The target was a heavy-metal-associated domain-containing protein from Thermotogota, possibly represented by just one of its domains.

Target sequence: MADQSEVKVPDMSCNHCVKRISNALKEGGIETFHIDLEKKEVRVNTTQLREVLHILEKIDYPGSVSK

The binder was a 126-residue nanobody with this starting sequence: QVQLVESGGGLVQAGGSLRLSCAVSGRISLTYATGWFRQAPGKEREFVATIRYLTGRTLYADSVKGRFTISRDTAKNMVFLQMNSLKIEDTALYYCAVSEQASRKWRVSEKDYAYWGQGTQVTVSS

Predicted starting complex, target first:
Amino acid sequence: MADQSEVKVPDMSCNHCVKRISNALKEGGIETFHIDLEKKEVRVNTTQLREVLHILEKIDYPGSVSK
Amino acid sequence: QVQLVESGGGLVQAGGSLRLSCAVSGRISLTYATGWFRQAPGKEREFVATIRYLTGRTLYADSVKGRFTISRDTAKNMVFLQMNSLKIEDTALYYCAVSEQASRKWRVSEKDYAYWGQGTQVTVSS
């Protein structure tokens, strides 16, 4: 399958945050993603990583690539 | 790990300009933000400017707003600090640094940065 990237989102702290992030990604055309609230991570296709990072910053949930 | 090398420092007259460069290498994917700090003799190292590497958003210390511009070239893995209208008070050892983790809070503290260069000297004379 396509390569995926893990994005750490430290400010994602509740289910409301998950809904906001999910909705923003969908509205931005990111159809394939997984959100893990416990780990505060979003998994996305690597080809869409820059778009995802821009979307996350716009909604004030900035992200960075996980180690 | 990430390695940083600053360059572009030197001696310049007050009112002049210099452009500092920071070459970023190693695991560049770990870079969230790159900042510039400076340390004058006998003083604490202080925040100058920071840029969120992929999105390009910036923040400046009040003392340099309107005179300094931070920018980056993601193709070359470089961050720059254009310093205009230099003052004697800008004399310092300038460091670039990298922060790995995203945060709503701007990365303005030394403790926010995990990787540091060796510094490049800027000396402003009258």
């Amino acid at each position: 399958m396509a390569d995926q990237s893990e994005v750490k989102v430290p400010d994602m702290s509740c289910n409301h945050c998950v809904k906001r992030i999910s909705n923003a990604l969908k509205e931005g055309g990111i159809e394939t993603f997984h959100i893990d609230l416990e780990k505060k991570e979003v998994r996305v296709n690597t080809t869409q990583l820059r778009e995802v990072l821009h979307i996350l910053e716009k909604i004030d949930y900035p992200g960075s690539v996980s180690k | 790990q990430v390695q940083l090398v600053e360059s572009g420092g030197g001696l310049v007259q007050a009112g002049g300009s210099l452009r500092l460069s920071c070459a970023v290498s190693g695991r560049i994917s770990l870079t969230y933000a790159t900042g510039w700090f400076r340390q004058a003799p006998g003083k604490e190292r202080e925040f100058v400017a920071t840029i969120r590497y992929l999105t390009g958003r910036t923040l400046y210390a009040d003392s340099v707003k309107g005179r300094f511009t931070i920018s980056r070239d993601t193709a070359k893995n470089m961050v720059f600090l254009q310093m205009n209208s230099l003052k004697i008070e800008d004399t310092a050892l300038y460091y670039c640094a990298v922060s790995e983790q995203a945060s709503r809070k701007w990365r303005v503290s030394e403790k926010d940065y995990a990787y540091w260069g060796q510094g490049t000297q800027v000396t402003v004379s009258s």

The site on the target combined a largely charged helical face (R50, L53, H54, E57, K58), a short strand (G63, S64, V65) and loop residues (P10, D11, D60, Y61, P62, K67). Numbering runs sequentially along each chain and follows no antibody convention.

Each candidate was made from the best design so far, called the reference, and compared with it. All structures and binding changes described here were computed predictions, and none was observed experimentally.

## Candidate 1: L54D/Q101T

The binder's L54, in CDR2, rested against target R50 and L53, while Q101 in CDR3 grazed target S64. L54D/Q101T was a predicted loser for binding, and the starting design remained the reference. The candidate could not be placed reliably on the target. Aspartate may have been a poor substitute for leucine against a nonpolar patch, although Q101T could have contributed.

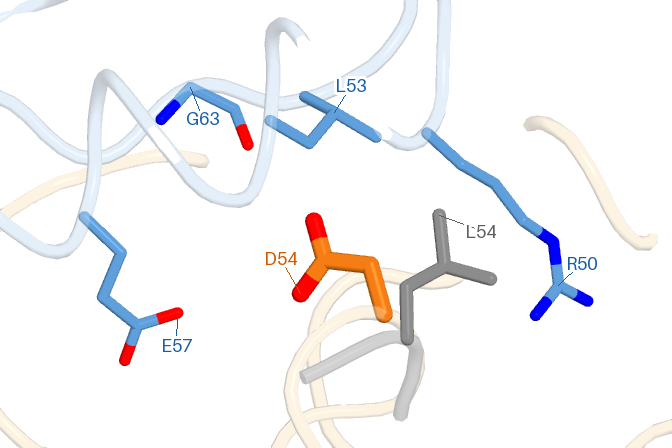
L54D laid onto the earlier pose near target R50, L53, E57 and G63, with the old side chain gray, the new one orange and target residues blue. Dashes in these pictures mark polar contacts in a single prediction; the description keeps to bonds found in a majority of the models.

## Candidate 2: T34V

The binder's T34, in CDR1, had no lasting contact with the target. Against the reference, T34V won on predicted binding and was carried forward. Valine made no steady contact either, and the backbone hydrogen bond from binder A102 to target S64 disappeared, so the contacts did not explain the gain. Exchanging a hydroxyl for a methyl may have improved the nanobody's internal packing.

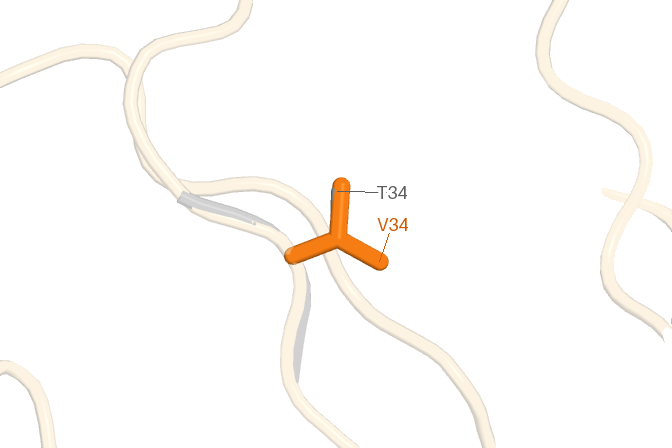
T34V, with no target residue close enough to be drawn.

## Candidate 3: S29D/E100L

In the binder, S29 of CDR1 brushed target V65, and E100 of CDR3 brushed target S64. The S29D/E100L candidate was predicted to bind about as strongly as the reference and was not kept. D29 stayed peripheral, while binder L100 and A102 gained backbone hydrogen bonds to target S64 and binder L30 settled against target V65. These added contacts brought no clear advantage.

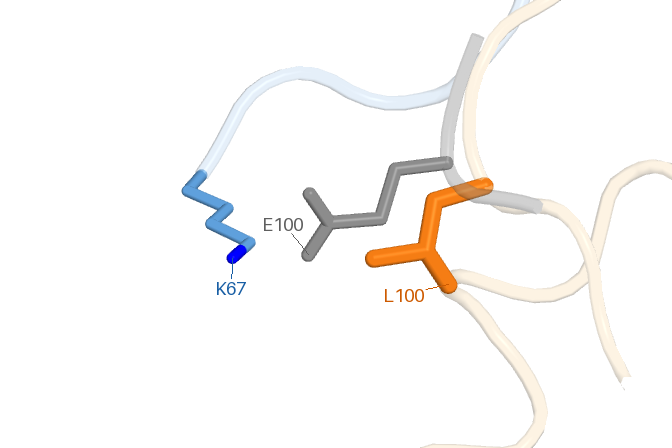
E100L beside target K67.

## Candidate 4: S103G/R104I

The binder's S103, in CDR3, lightly touched target D11 and P62. Its neighbor R104 lay against target D11, D60 and Y61, forming a backbone hydrogen bond to D11, a salt bridge with D60, and hydrogen bonds to Y61 and the D60 backbone. For predicted binding, S103G/R104I was very harmful and was discarded. No dependable complex emerged. Isoleucine lacks arginine's charge and side-chain hydrogen-bond donors, and glycine may also have loosened the loop.

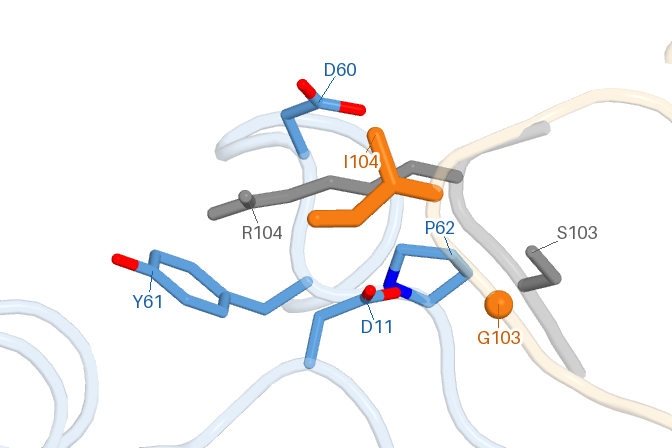
S103G/R104I laid onto the earlier pose, with target D11, D60, Y61 and P62.

## Candidate 5: S29D

This swap changed only the binder's S29, at the fringe of target V65. Once S29D was introduced, the modelled binder became neither appreciably tighter nor weaker, and the reference stood. Aspartate skimmed V65 just as serine had, suggesting that the position was too peripheral for the added charge to matter.

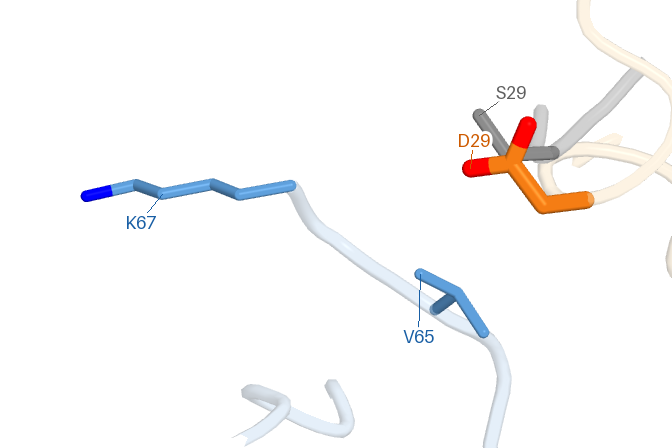
S29D near target V65 and K67.

## Candidate 6: R27A/R104F

The binder's R27, in CDR1, made glancing contact with target K67, while R104 engaged target D11, D60 and Y61. As far as computed binding went, R27A/R104F was severely detrimental and was dropped. Its position on the target was uncertain. Phenylalanine offered bulk but probably could not replace arginine's polar bonds, though the effect of R27A was not separated.

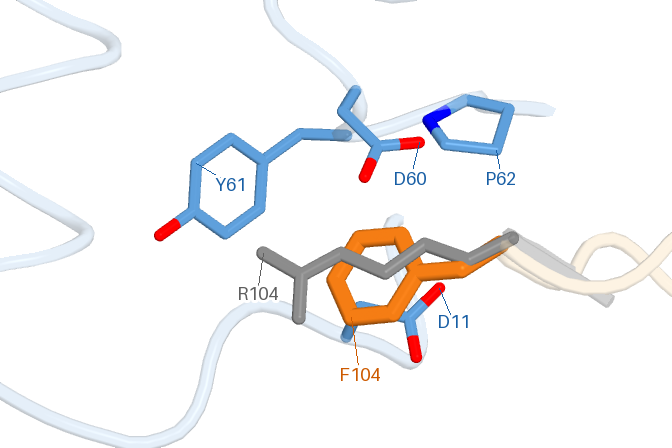
R104F laid onto the earlier pose, with target D11, D60, Y61 and P62.

## Candidate 7: R52H/R104T

The binder's R52, in CDR2, leaned on target E57 and formed a salt bridge with it, as binder R104 did with target D60. R52H/R104T was a predicted loser by a wide margin, leaving the reference unchanged. No trustworthy binding geometry was found. With histidine mostly uncharged at neutral pH and threonine short and neutral, the pair plausibly forfeited its attraction to these acidic residues.

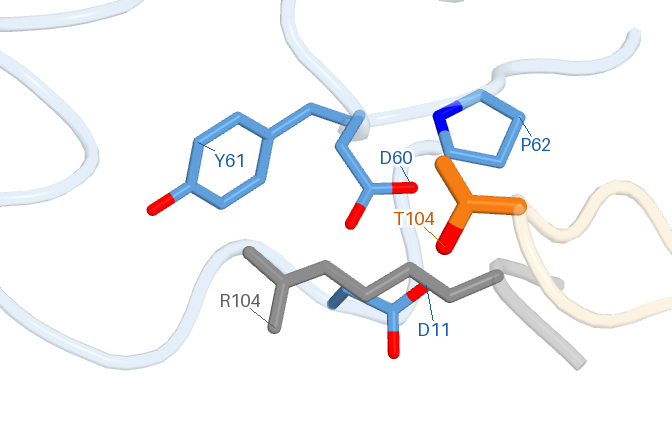
R104T laid onto the earlier pose, with target D11, D60, Y61 and P62.

## Candidate 8: S29D/T55S

The binder's T55, in CDR2, sat against target H54 and E57, and S29 grazed target V65. Against the reference, S29D/T55S roughly tied on predicted binding and was not adopted. D29 remained marginal, while S55 kept touching target E57 and hydrogen-bonded to it. That bond may have been offset by lost packing of binder R52 and R57 against target E57, and of binder Y32 against target S64.

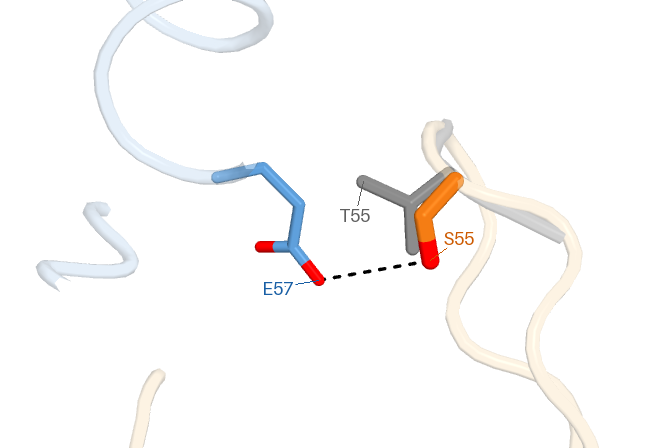
T55S beside target E57, with the old binder laid onto the new pose.

## Candidate 9: R52L/T55N

Both swaps faced the target's helical surface, where binder R52 paired with E57 and binder T55 touched H54 and E57. The R52L/T55N candidate was predicted to bind far less strongly than the reference and was set aside. It had no well-defined placement. Losing the salt bridge may have mattered in this background, but asparagine could also have fitted poorly.

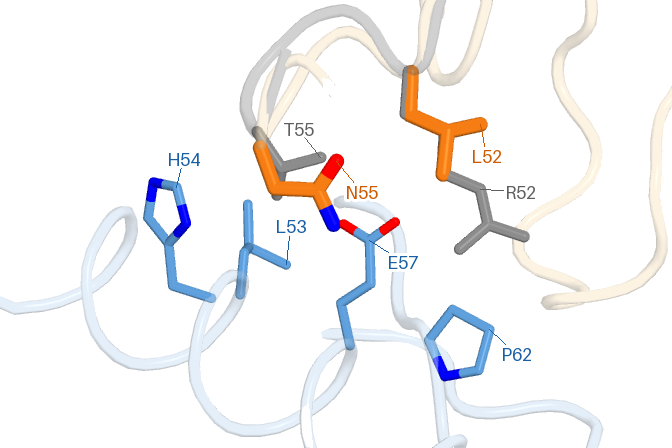
R52L/T55N laid onto the earlier pose, with target L53, H54, E57 and P62.

## Candidate 10: S29D/S99L

The binder's S99, in CDR3, had no persistent target contact, and S29 only brushed target V65. For predicted binding, S29D/S99L was highly beneficial, and both swaps joined T34V in the reference.

Neither position gained contacts. Elsewhere, binder Y32 met target E57, binder L54 reached target H54, and binder A102 regained its backbone hydrogen bond to target S64. Meanwhile, Y32 left S64, and binder R52 lost its packing and salt bridge with E57. Since S29D alone had been neutral, S99L probably drove the gain, perhaps by reshaping the base of CDR3.

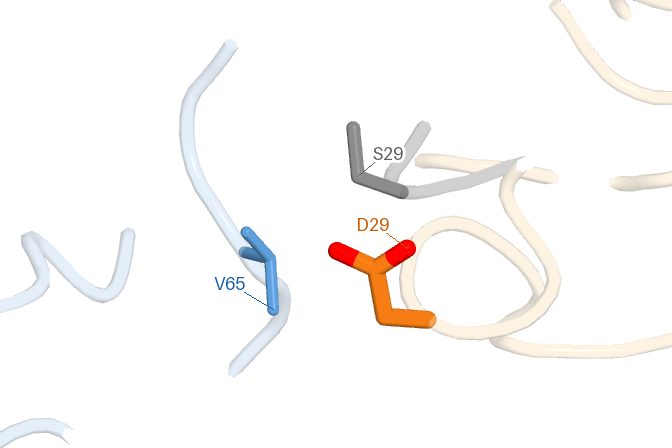
S29D beside target V65.

## Candidate 11: E100L

In the new reference, binder E100 made a backbone hydrogen bond to target S64 and a salt bridge with target K67. Once E100L was introduced, the nanobody became a far weaker predicted binder, and the swap was rejected. No reliable arrangement remained. Leucine had been tolerated in candidate 3, which lacked S99L and replaced a glutamate without that salt bridge. The cost of the swap therefore seemed to depend on the surrounding loop.

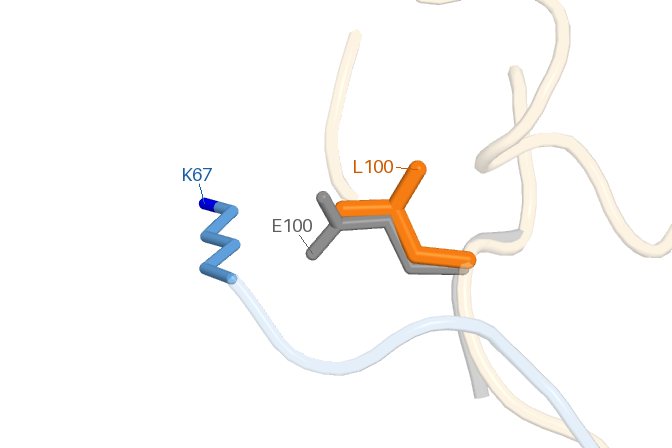
E100L laid onto the earlier pose beside target K67.

## Candidate 12: L30K/R104T

The binder's L30, in CDR1, lay against target V65 and K67, and R104 retained its network with target D11, D60 and Y61 while also touching P62. As far as modelled binding went, L30K/R104T was strongly detrimental and was not kept. The complex was poorly defined. Threonine presumably broke the arginine's network, and lysine may have added repulsion from target K67.

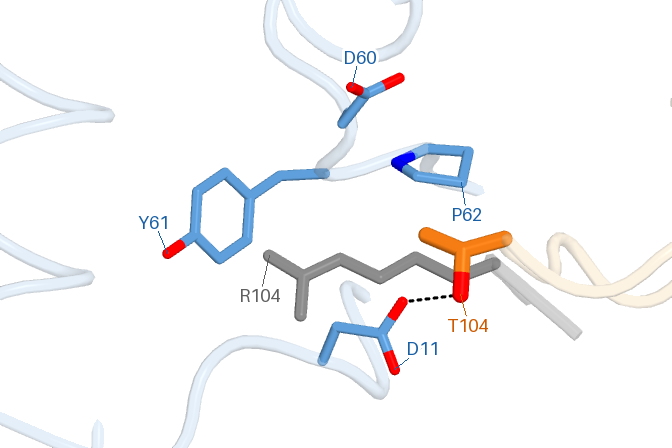
R104T with target D11, D60, Y61 and P62.

## Candidate 13: Y53M/E100L

The binder's Y53, in CDR2, made no sustained target contact, whereas E100 bonded to target S64 and K67. Y53M/E100L was a heavy loser for predicted binding, so the reference held. It yielded no credible placement. E100L alone had already been very costly in this background, so little could be inferred about Y53M.

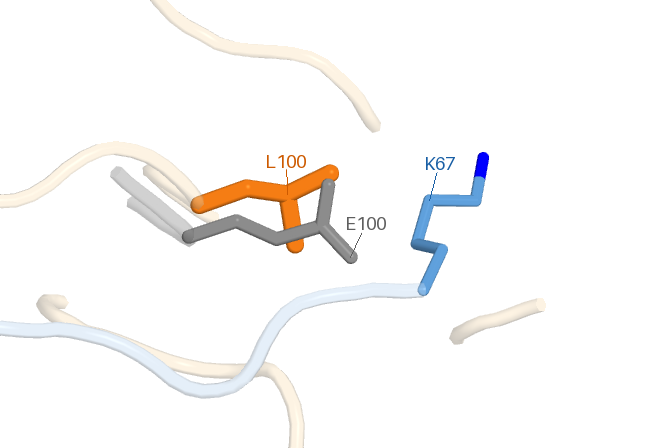
E100L near target K67.

## Candidate 14: T55M/Y115S

The binder's T55 rested on target E57, and Y115 in CDR3 hydrogen-bonded to target K67. Against the reference, T55M/Y115S won on computed binding, and both swaps were carried forward. Methionine stayed against E57, while S115 had no steady target contact. Binder L30 also lost its packing with K67, and binder Y32 its packing and hydrogen bond with E57. These losses did not explain the improvement, and neither swap could be credited on this comparison.

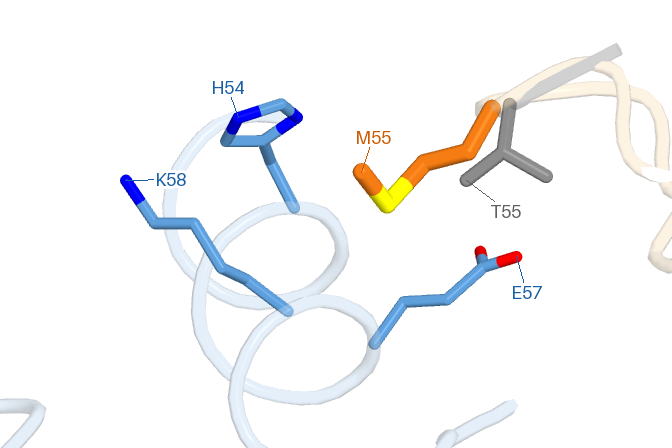
T55M with target H54, E57 and K58.

## Candidate 15: M55S

This swap replaced the binder's new M55, which lay against target E57. The M55S candidate was predicted to bind about as strongly as the reference, so methionine stayed. Binder S55 and Y32 each touched and hydrogen-bonded to E57, and binder R104 gained contact with target P62. Polar bonding apparently made up for the smaller side chain, suggesting that methionine itself was not essential.

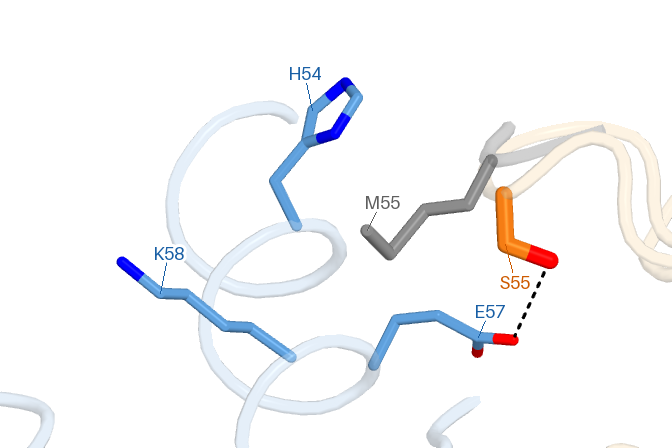
M55S with target H54, E57 and K58.

## Candidate 16: Y53M/M55S

The binder's Y53 still had no regular target partner, while M55 touched target E57. For predicted binding, Y53M/M55S was very harmful and was discarded. S55 again hydrogen-bonded to E57, and M53 made no steady contact. However, binder L30 left target V65 and, with binder T31, met target L53. Binder Y32 lost target P62, and binder E100 lost its backbone bond to target S64. Because M55S alone had been neutral, Y53M was the likely cause, perhaps because tyrosine had braced the binding loops.

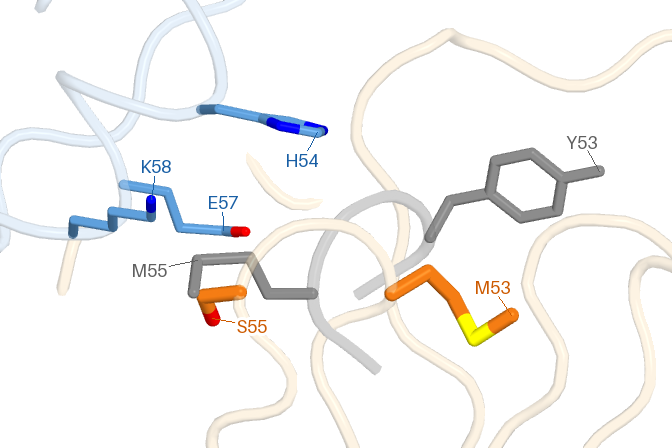
Y53M/M55S with target H54, E57 and K58.

## Candidate 17: M55S/R107A

The binder's R107, in CDR3, had no stable target contact, and M55 leaned on target E57. Once M55S/R107A was introduced, the modelled binder became much weaker, and the reference was retained. S55 bonded to E57 and A107 found no steady partner, but the nanobody shifted. Binder R52 formed salt bridges with target E57 and D60, and binder Y32 reached target G63. Binder E100 lost its backbone bond to target S64, and binder A102 left target P62 and G63. Given the neutrality of M55S, R107 had probably helped hold CDR3 in position.

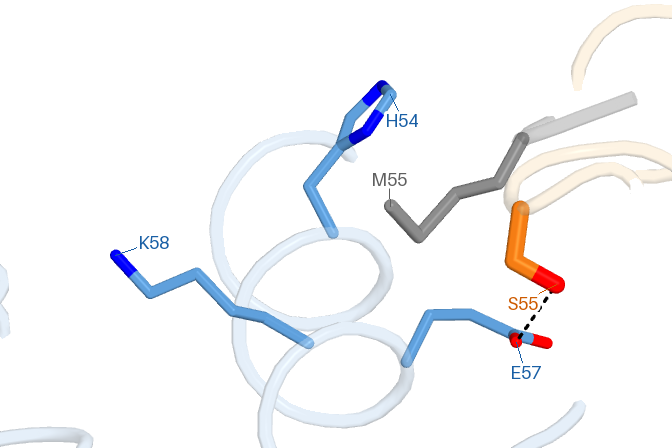
M55S near target H54, E57 and K58.

## Candidate 18: L54Y/M55K

The binder's L54 nestled against target R50, L53 and H54, with M55 against target E57. As far as predicted binding went, L54Y/M55K was sharply detrimental and was dropped. No convincing complex formed, although lysine might in principle have paired with E57. Tyrosine may have been too bulky for the leucine's niche, but the two effects were not separated.

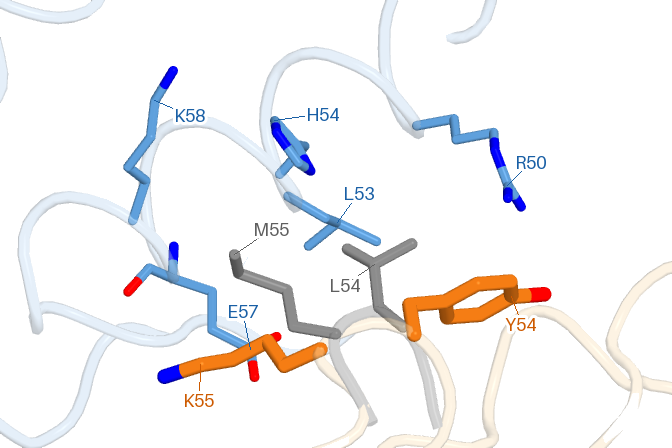
L54Y/M55K laid onto the earlier pose, with target R50, L53, H54, E57 and K58.

## Candidate 19: L54V/R104D

The binder's L54 touched target R50, L53 and H54, and R104 bonded to target D11, D60 and Y61. L54V/R104D was a predicted loser by a large margin and was not adopted. Its binding geometry was unresolved. Aspartate would be expected to repel the target's nearby aspartates, while the shorter valine may have lost contact with the helix.

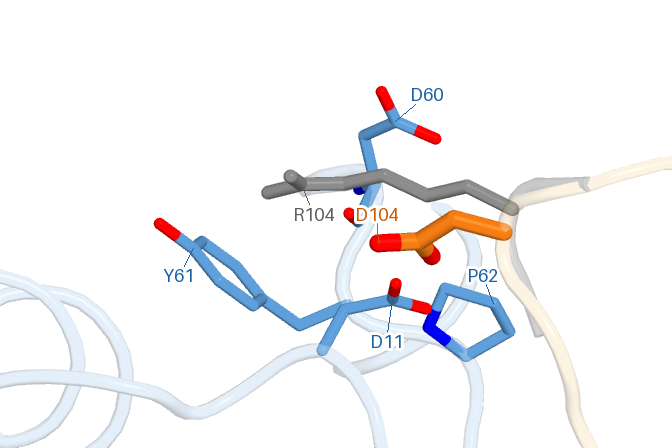
R104D laid onto the earlier pose, with target D11, D60, Y61 and P62.

## The resulting design

The best design overall was candidate 14, which carried S29D/T34V/T55M/S99L/Y115S. It was predicted to bind far better than the starting nanobody, with a confidently modelled interface.

Final sequence: QVQLVESGGGLVQAGGSLRLSCAVSGRIDLTYAVGWFRQAPGKEREFVATIRYLMGRTLYADSVKGRFTISRDTAKNMVFLQMNSLKIEDTALYYCAVLEQASRKWRVSEKDYASWGQGTQVTVSS

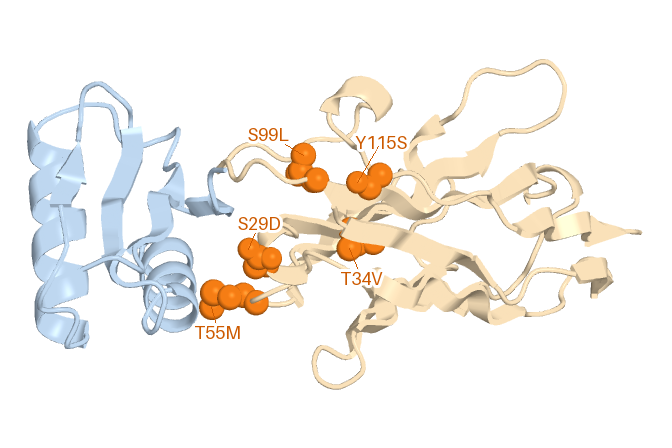
The whole final complex, with the target pale blue, the binder pale orange and side chains that differ from the start as orange spheres.

## What the target favored

The predictions favored arginine at binder position 104, offering charge and hydrogen bonds to target D11, D60 and Y61, and a medium-sized hydrophobic side chain, leucine, at 54 against target R50, L53 and H54. Every candidate replacing either fared worse, although neither was swapped alone. Binder E100 and the small A102 made backbone hydrogen bonds to target S64, with A102 also fitting against P62 and G63. The binder's aliphatic L30 and aromatic Y32 covered target V65 and P62, respectively. Binder position 55, facing target E57, accepted methionine or serine, and peripheral position 29 accepted serine or aspartate.

Binder residues without steady target contacts mattered too, with the predictions favoring valine at 34, leucine at 99, tyrosine at 53 and arginine at 107. They argued against neutral or acidic residues at 104, changes of size or charge at 54, and leucine at 100 once L99 was present. They also gave no reason to pursue extra hydrogen bonds or salt bridges for their own sake, especially at the cost of CDR3's fit along the target strand.